A phenylalanine on a loop stood out at one end of this binding site, which ran on past a largely nonpolar helix to an arginine and the edge of a β-sheet. The target was a YCII-related domain-containing protein from Actinomycetes, and the binder was a 72-residue minibinder built around two helices. Nothing was tested at the bench, so all structures and effects on binding were model predictions.

Target sequence: MRFIAVLRTAEAHGFPPPELAEGIAALGAEAARSGVLVDTAGLLPVATATRVGVTAGELTVTEGPFDDPAPLGAYAVYDVTTRDEVIDWTKRFMDLHRRTWPTWEGESEIRQIFGPES

Starting binder: RLTEEEKERLLREAAEFFRRVAGKLIEEFREEAEEAGEDDEERRERIRAALRRALKFLAANFVFYVLQALFQ

Here is the predicted structure of the unmutated complex.
Amino acid sequence: MRFIAVLRTAEAHGFPPPELAEGIAALGAEAARSGVLVDTAGLLPVATATRVGVTAGELTVTEGPFDDPAPLGAYAVYDVTTRDEVIDWTKRFMDLHRRTWPTWEGESEIRQIFGPES
Amino acid sequence: RLTEEEKERLLREAAEFFRRVAGKLIEEFREEAEEAGEDDEERRERIRAALRRALKFLAANFVFYVLQALFQ
Repeated sequence: MRFIAVLRTAEAHGFPPPELAEGIAALGAEAARSGVLVDTAGLLPVATATRVGVTAGELTVTEGPFDDPAPLGAYAVYDVTTRDEVIDWTKRFMDLHRRTWPTWEGESEIRQIFGPES
Repeated sequence: RLTEEEKERLLREAAEFFRRVAGKLIEEFREEAEEAGEDDEERRERIRAALRRALKFLAANFVFYVLQALFQ
């Protein structure tokens, strides 16, 4: 089963503490060694984004900056046996933030990827 | 609000810190691959692939926060 975890953060929180980076490195290494971490990336600021849409039958292209209170910042794709496994990986990731960066606020949304299993 | 000089200094400091943490990770995985030995190339390749994913995870999450801090 594959899931995407998408990270959104509501506001700028200042400079990340070193303990967070060390914790992220260790957690990512564990996930990678177990084979559950399929893909991951960070995104450039939402102000640099382009949106291509369809509204009332019309194709639109708009450039940032956008008024986005909780922009998408990063994602991870997990290949796990159960939904509880990806929740546990994500809880550990978010707990690193809670413990090392107490002023940080954000949300990771976990969604199952629909389609043929690879 | 940060000056351009302050942004550049913070970016250099963040890059140096990333290299140090990533360098430690690279060393750990290289030692693990050497312990697997030359006659288990499949395991060695899996270890290298795991390293690449671990580095991407660190970059994806740490660099994002640094960029957000610089654009406050």

The binder's first helix passed that phenylalanine, target Phe15, while its second supplied most of the contacts. Each mutant was made from the best design so far, called the reference, and compared with it. All swaps were in the binder.

With Glu13Arg, the complex was predicted to form about as readily as with the starting design. Neither side chain made a steady target contact from this first-helix position, which may explain why reversing the charge mattered so little. The swap was not kept.

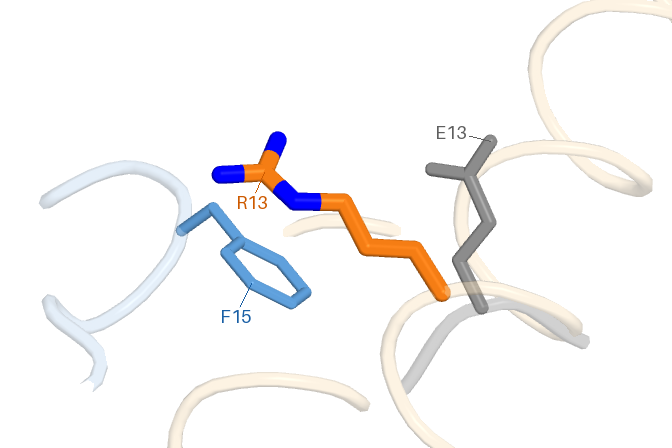
Glu13Arg near target Phe15, with the old side chain in gray, the new one in orange and the target in blue. These views use one predicted model apiece and draw its polar contacts as dashes; the description keeps to bonds found in a majority of the models.

Swapping in Leu10Arg/Val21Ala/Ala54Gln/Phe64Ile gave a far weaker predicted binder. The original residues had touched target Phe15, Glu22, Ala29 and the Thr9/Gly73 pair, respectively. The mutant could not be placed reliably on the target, and no single swap could be blamed.

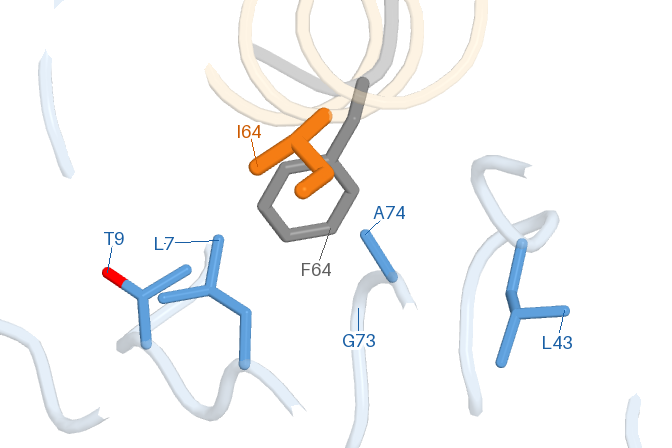
Phe64Ile with target Leu7, Thr9, Leu43, Gly73 and Ala74.

Per the model, Arg53Leu probably left affinity about the same. On the second helix, arginine had lain against target Leu37 and hydrogen-bonded to its backbone. Leucine gave up that bond but touched both Leu37 and Val38, suggesting that nonpolar contact could substitute. The reference stayed.

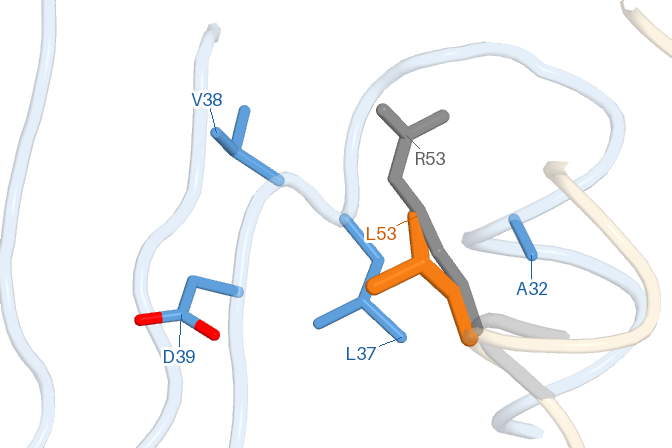
Arg53Leu with target Ala32, Leu37, Val38 and Asp39.

For the binder carrying Glu32Ile/Ala60Met/Phe64Met/Tyr65Ile, predicted association was strongly disfavored, and no dependable binding position emerged. Binder Tyr65 had nestled among target Pro16, Leu20, His97, Trp101 and Trp104, hydrogen-bonding to His97. Isoleucine offers neither that reach nor a hydroxyl, a plausible cost, though the mutant also removed a salt bridge to target Arg33 and changed two other contact residues.

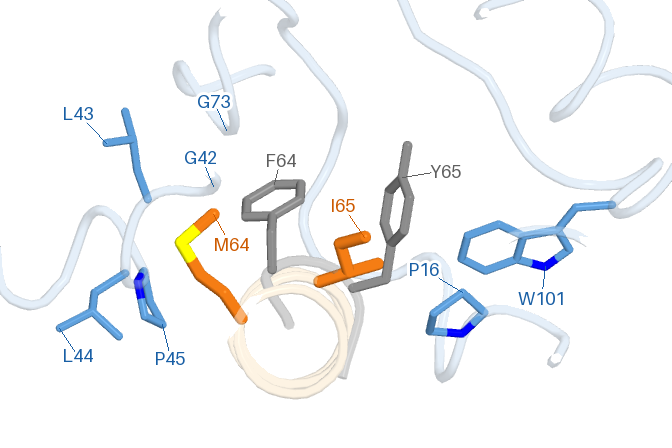
Tyr65Ile and Phe64Met with target Pro16, Gly42 to Pro45, Gly73 and Trp101.

With Glu13Arg/Asn61Ile/Phe64Ser/Phe71Gln included, the binder was expected to outbind the reference, and it took over that role. Ile61 met target Ile24 and Phe93 as asparagine had, but with a hydrocarbon side chain likely better suited to them. Ser64 only grazed target Gly73, Gln71 kept the contact with target Pro45, and Arg13 still had no steady partner. Since Glu13Arg alone had been neutral, the gain probably lay among the three second-helix swaps.

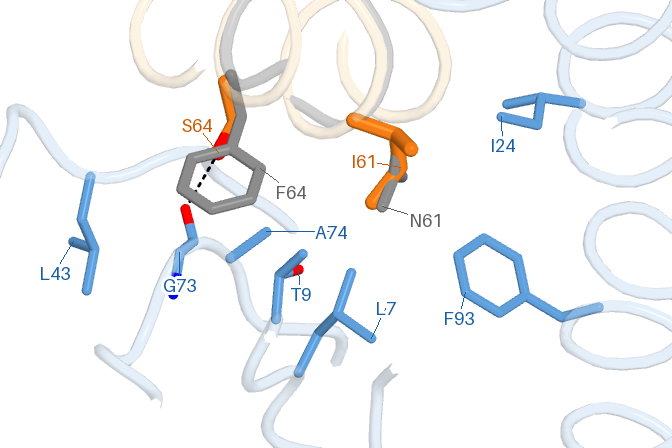
Asn61Ile and Phe64Ser with target residues including Thr9, Ile24, Gly73 and Phe93.

In the Ala14Gly/Glu42Ala/Arg43Glu variant, the modelled hold on the target was stronger, making this the new reference. Gly14 just brushed target Phe15, and positions 42 and 43 on the second helix had no steady contact before or after. Binder Arg13 now rested on Phe15, and binder Val21 on target Ala21, but the contacts did not clearly explain the gain.

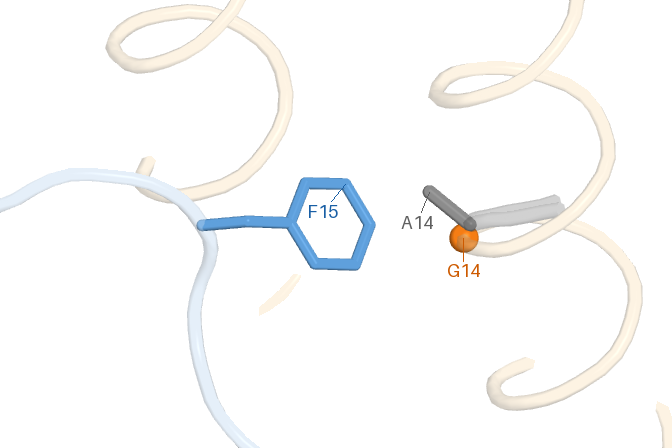
Ala14Gly beside target Phe15.

After Val66Trp, the complex was predicted to form less readily. Tryptophan touched target Phe15 and Pro16, as valine had, but binder Arg13 left Phe15 and binder Leu58 lost target Ala21 and Ile24. The bulky ring may have nudged the second helix out of its seat.

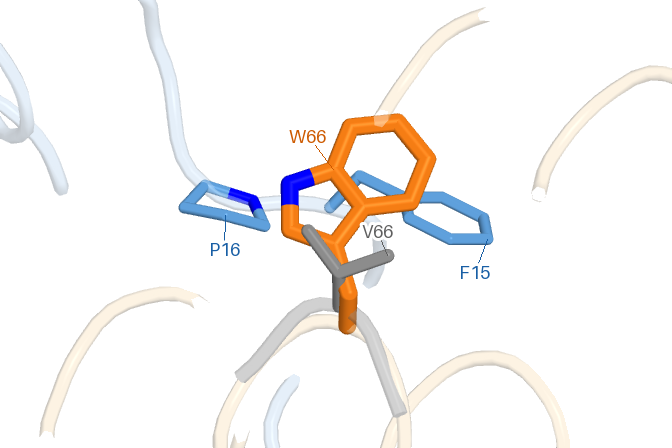
Val66Trp against target Phe15 and Pro16.

Swapping in Glu28Asp/Phe29His/Phe57Leu/Leu58Ile left a much weaker binder in the model, with no reliable placement. Binder Phe57 had spanned target Ile24, Gly28, Leu37, Thr40 and Phe93, with Leu58 alongside on the target helix. Binder Glu28 and Phe29 had both engaged target Arg33. Shrinking the central aromatic residue was a plausible cause, though it was never tried alone.

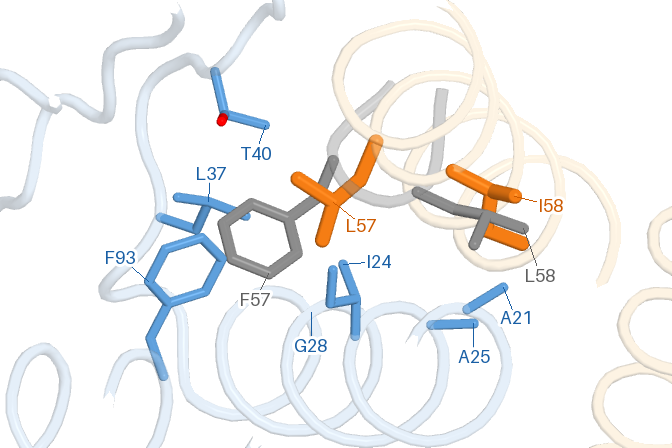
Phe57Leu and Leu58Ile with target residues including Ala21, Ile24, Leu37 and Phe93.

According to the model, Ser64Glu probably lowered affinity sharply. Serine had lightly touched target Leu43 and Gly73. Glutamate pressed on Gly73, while binder Arg13, Leu58 and Val66 each lost a contact. Phenylalanine had been accommodated here in the starting design, so a charge without a partner was a likelier problem than size alone.

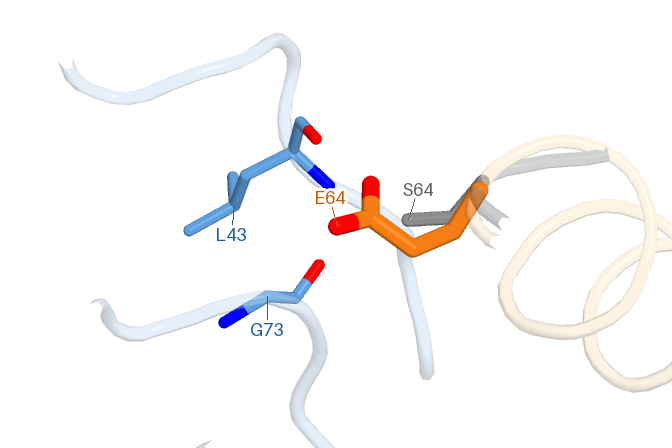
Ser64Glu near target Leu43 and Gly73.

For the binder carrying Ala54Val, computed association was heavily disfavored relative to the reference. Alanine had sat against target Ala29. Valine reached Gly28 as well, but binder Val21 came away from target Ala21 and Glu22. The helices apparently met so closely here that a branched side chain disturbed their fit.

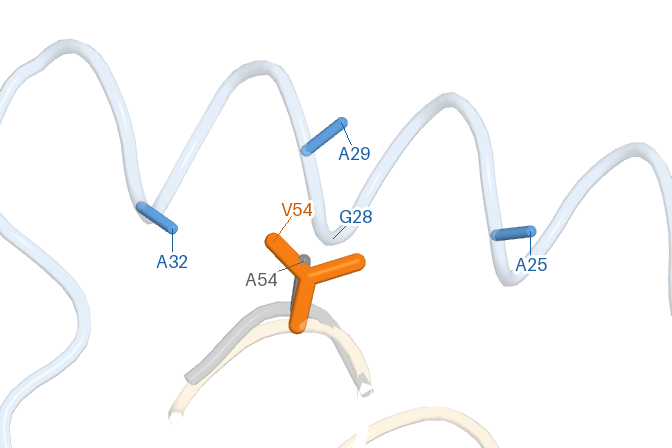
Ala54Val facing target Ala25, Gly28, Ala29 and Ala32.

As long as Phe17Ile was included, the binder was predicted to outperform the reference, so the swap was carried forward. On the first helix, phenylalanine had touched target Phe15 and Pro18, whereas isoleucine touched only Pro18. Binder Ile61 gained target Leu7, and binder Gln72 hydrogen-bonded to the backbone of target Ala12, although Val66 and Ala69 each lost a loop contact. The smaller side chain may have let the binder settle more favorably.

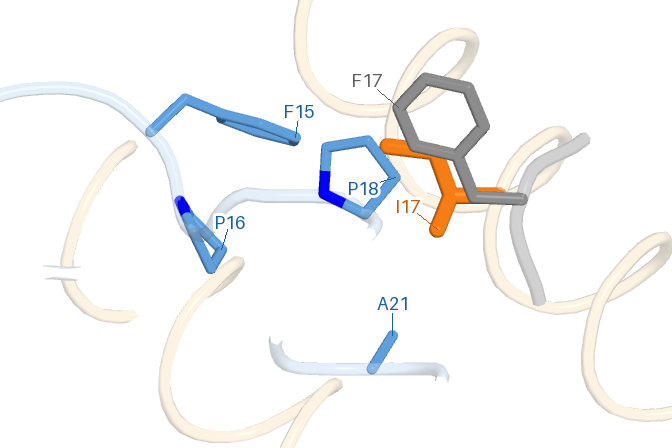
Phe17Ile with target Phe15, Pro16, Pro18 and Ala21.

In the Leu10Ile/Glu32Leu/Glu38Pro variant, the predicted hold was essentially unchanged, and the reference stayed. Ile10 kept the contact with target Phe15, and Pro38, in the binder's connecting loop, had no steady partner. Leu32 lay against target Arg33 where glutamate had formed a salt bridge, so that charge pair seemed dispensable.

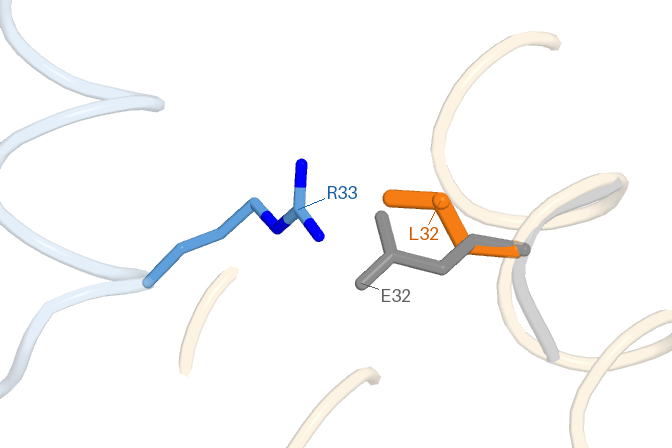
Glu32Leu beside target Arg33.

With Ile17Leu/Arg20Leu/Ala54Ser/Ile61Glu, the complex was expected to form far less readily. Glu61 kept target Ile24 but lost Leu7 and Phe93, and a carboxylate in that greasy pocket was likely costly. Leu20 also gave up arginine's salt bridge to target Glu22. Leu17 and Ser54 kept their predecessors' contacts, but no swap's share could be separated out.

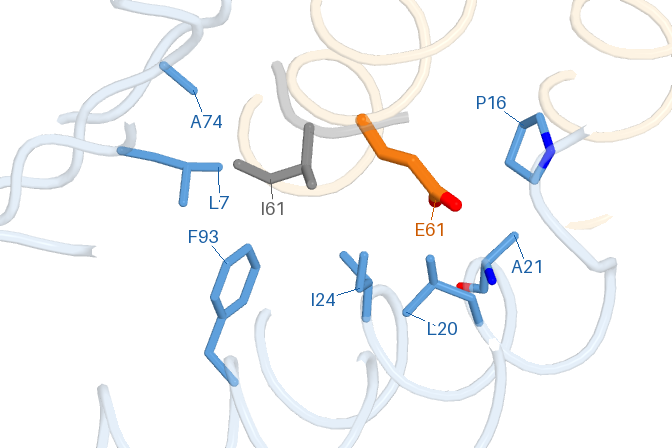
Ile61Glu among target residues including Leu7, Ile24 and Phe93.

Swapping in Phe29Tyr/Glu32Tyr/Ala60Leu produced a far weaker predicted binder. Neither tyrosine retained its position's contact with target Arg33. Leu60 stayed on target Ala41 and added a backbone hydrogen bond with Gly42, yet binder Arg53, Lys56 and Ile61 lost packing against target Val38, Thr40 and Leu7. Extra bulk at the sheet edge may have contributed by shifting the helix.

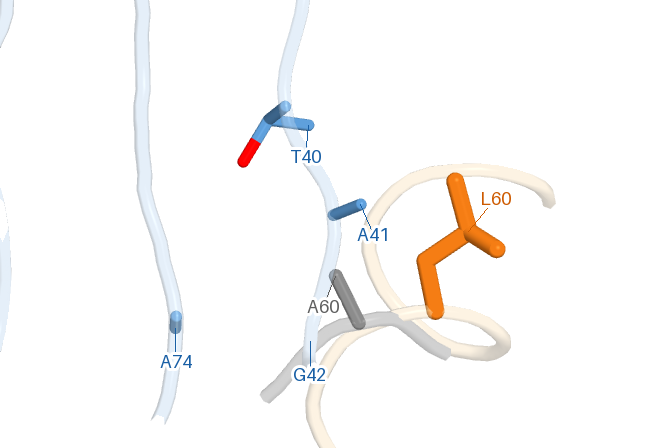
Ala60Leu with target Thr40, Ala41, Gly42 and Ala74.

Per the model, Phe29Gln/Ala50Leu/Arg53Lys/Ala54Phe probably cut affinity steeply. Phe54 spread over target Ala25, Gly28 and Ala29, while binder Lys56 lost target Thr40 and binder Leu58 lost target Ala21. This echoed the apparent crowding by valine, although other things changed too: Gln29 scarcely reached target Arg33, and Lys53 lost target Val38. Leu50 remained on target Ala32.

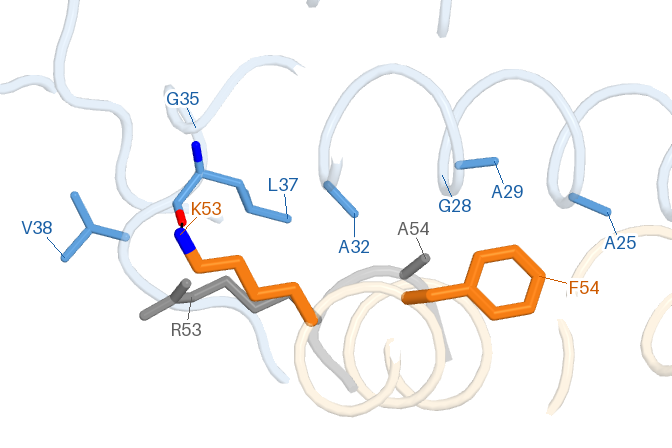
Ala54Phe and Arg53Lys with target residues including Gly28, Ala29, Leu37 and Val38.

For the binder carrying Gly14Ala/Glu32Asp/Arg53Met, predicted association was on par with the reference, and the swaps were not kept. Ala14 rested on target Phe15, and Asp32 preserved the salt bridge to target Arg33. Met53 traded backbone hydrogen bonds for packing on target Ala32 and Leu37 to Asp39, much as leucine had. The result also cast doubt on Gly14 as the source of the earlier gain.

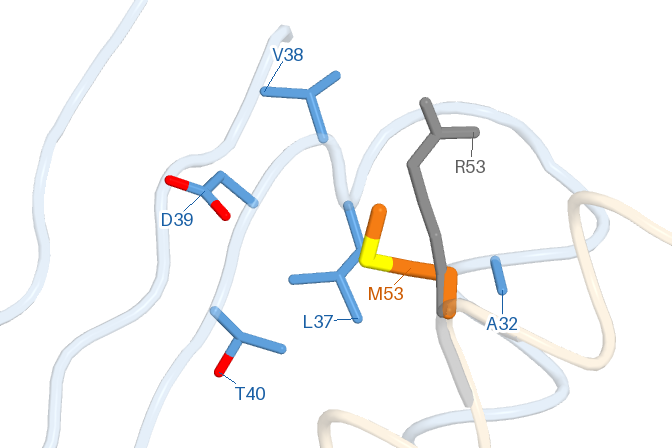
Arg53Met with target Ala32, Leu37, Val38, Asp39 and Thr40.

The best design overall was the Phe17Ile mutant, which also carried Glu13Arg/Asn61Ile/Phe64Ser/Phe71Gln and Ala14Gly/Glu42Ala/Arg43Glu. It was predicted to bind far better than the starting design, with a confidently modelled interface.

Final binder: RLTEEEKERLLRRGAEIFRRVAGKLIEEFREEAEEAGEDDEAERERIRAALRRALKFLAAIFVSYVLQALQQ

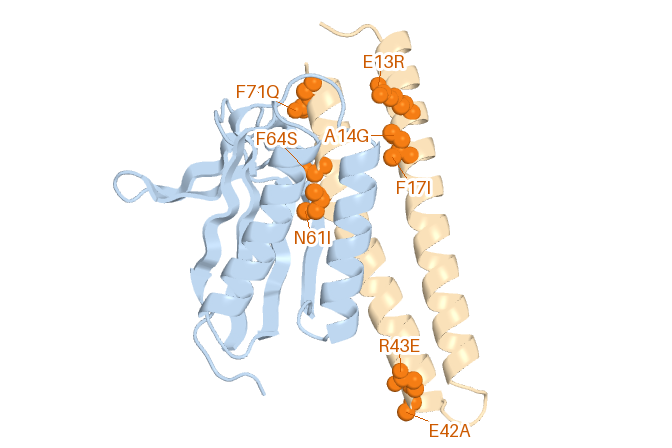
The whole final complex, with the target in pale blue, the binder in pale orange and side chains that differ from the start as orange spheres.

Overall, the predictions favored a nonpolar core on the binder's second helix: Phe57 and Leu58 against the target helix, Ile61 among target Leu7, Ile24 and Phe93, and Tyr65 reaching target His97 and the tryptophans. Support for these came from contacts and combined swaps. Single swaps gave firmer evidence, favoring alanine over valine at binder position 54, valine over tryptophan at 66, isoleucine over phenylalanine at 17, and serine over glutamate at 64, where the final model had a hydrogen bond to the backbone of target Gly73.

Around that core, the favored designs kept a small Ala60 at the sheet edge, Phe29 against target Arg33, and salt bridges from Arg20 and Lys56 to target Glu22 and Asp39. Binder position 53 accepted arginine, leucine or methionine, and position 32 accepted glutamate, aspartate or leucine. The main things the predictions counted against were added bulk at 54 and 66, and possibly 60, and negative charge at 64 and probably 61.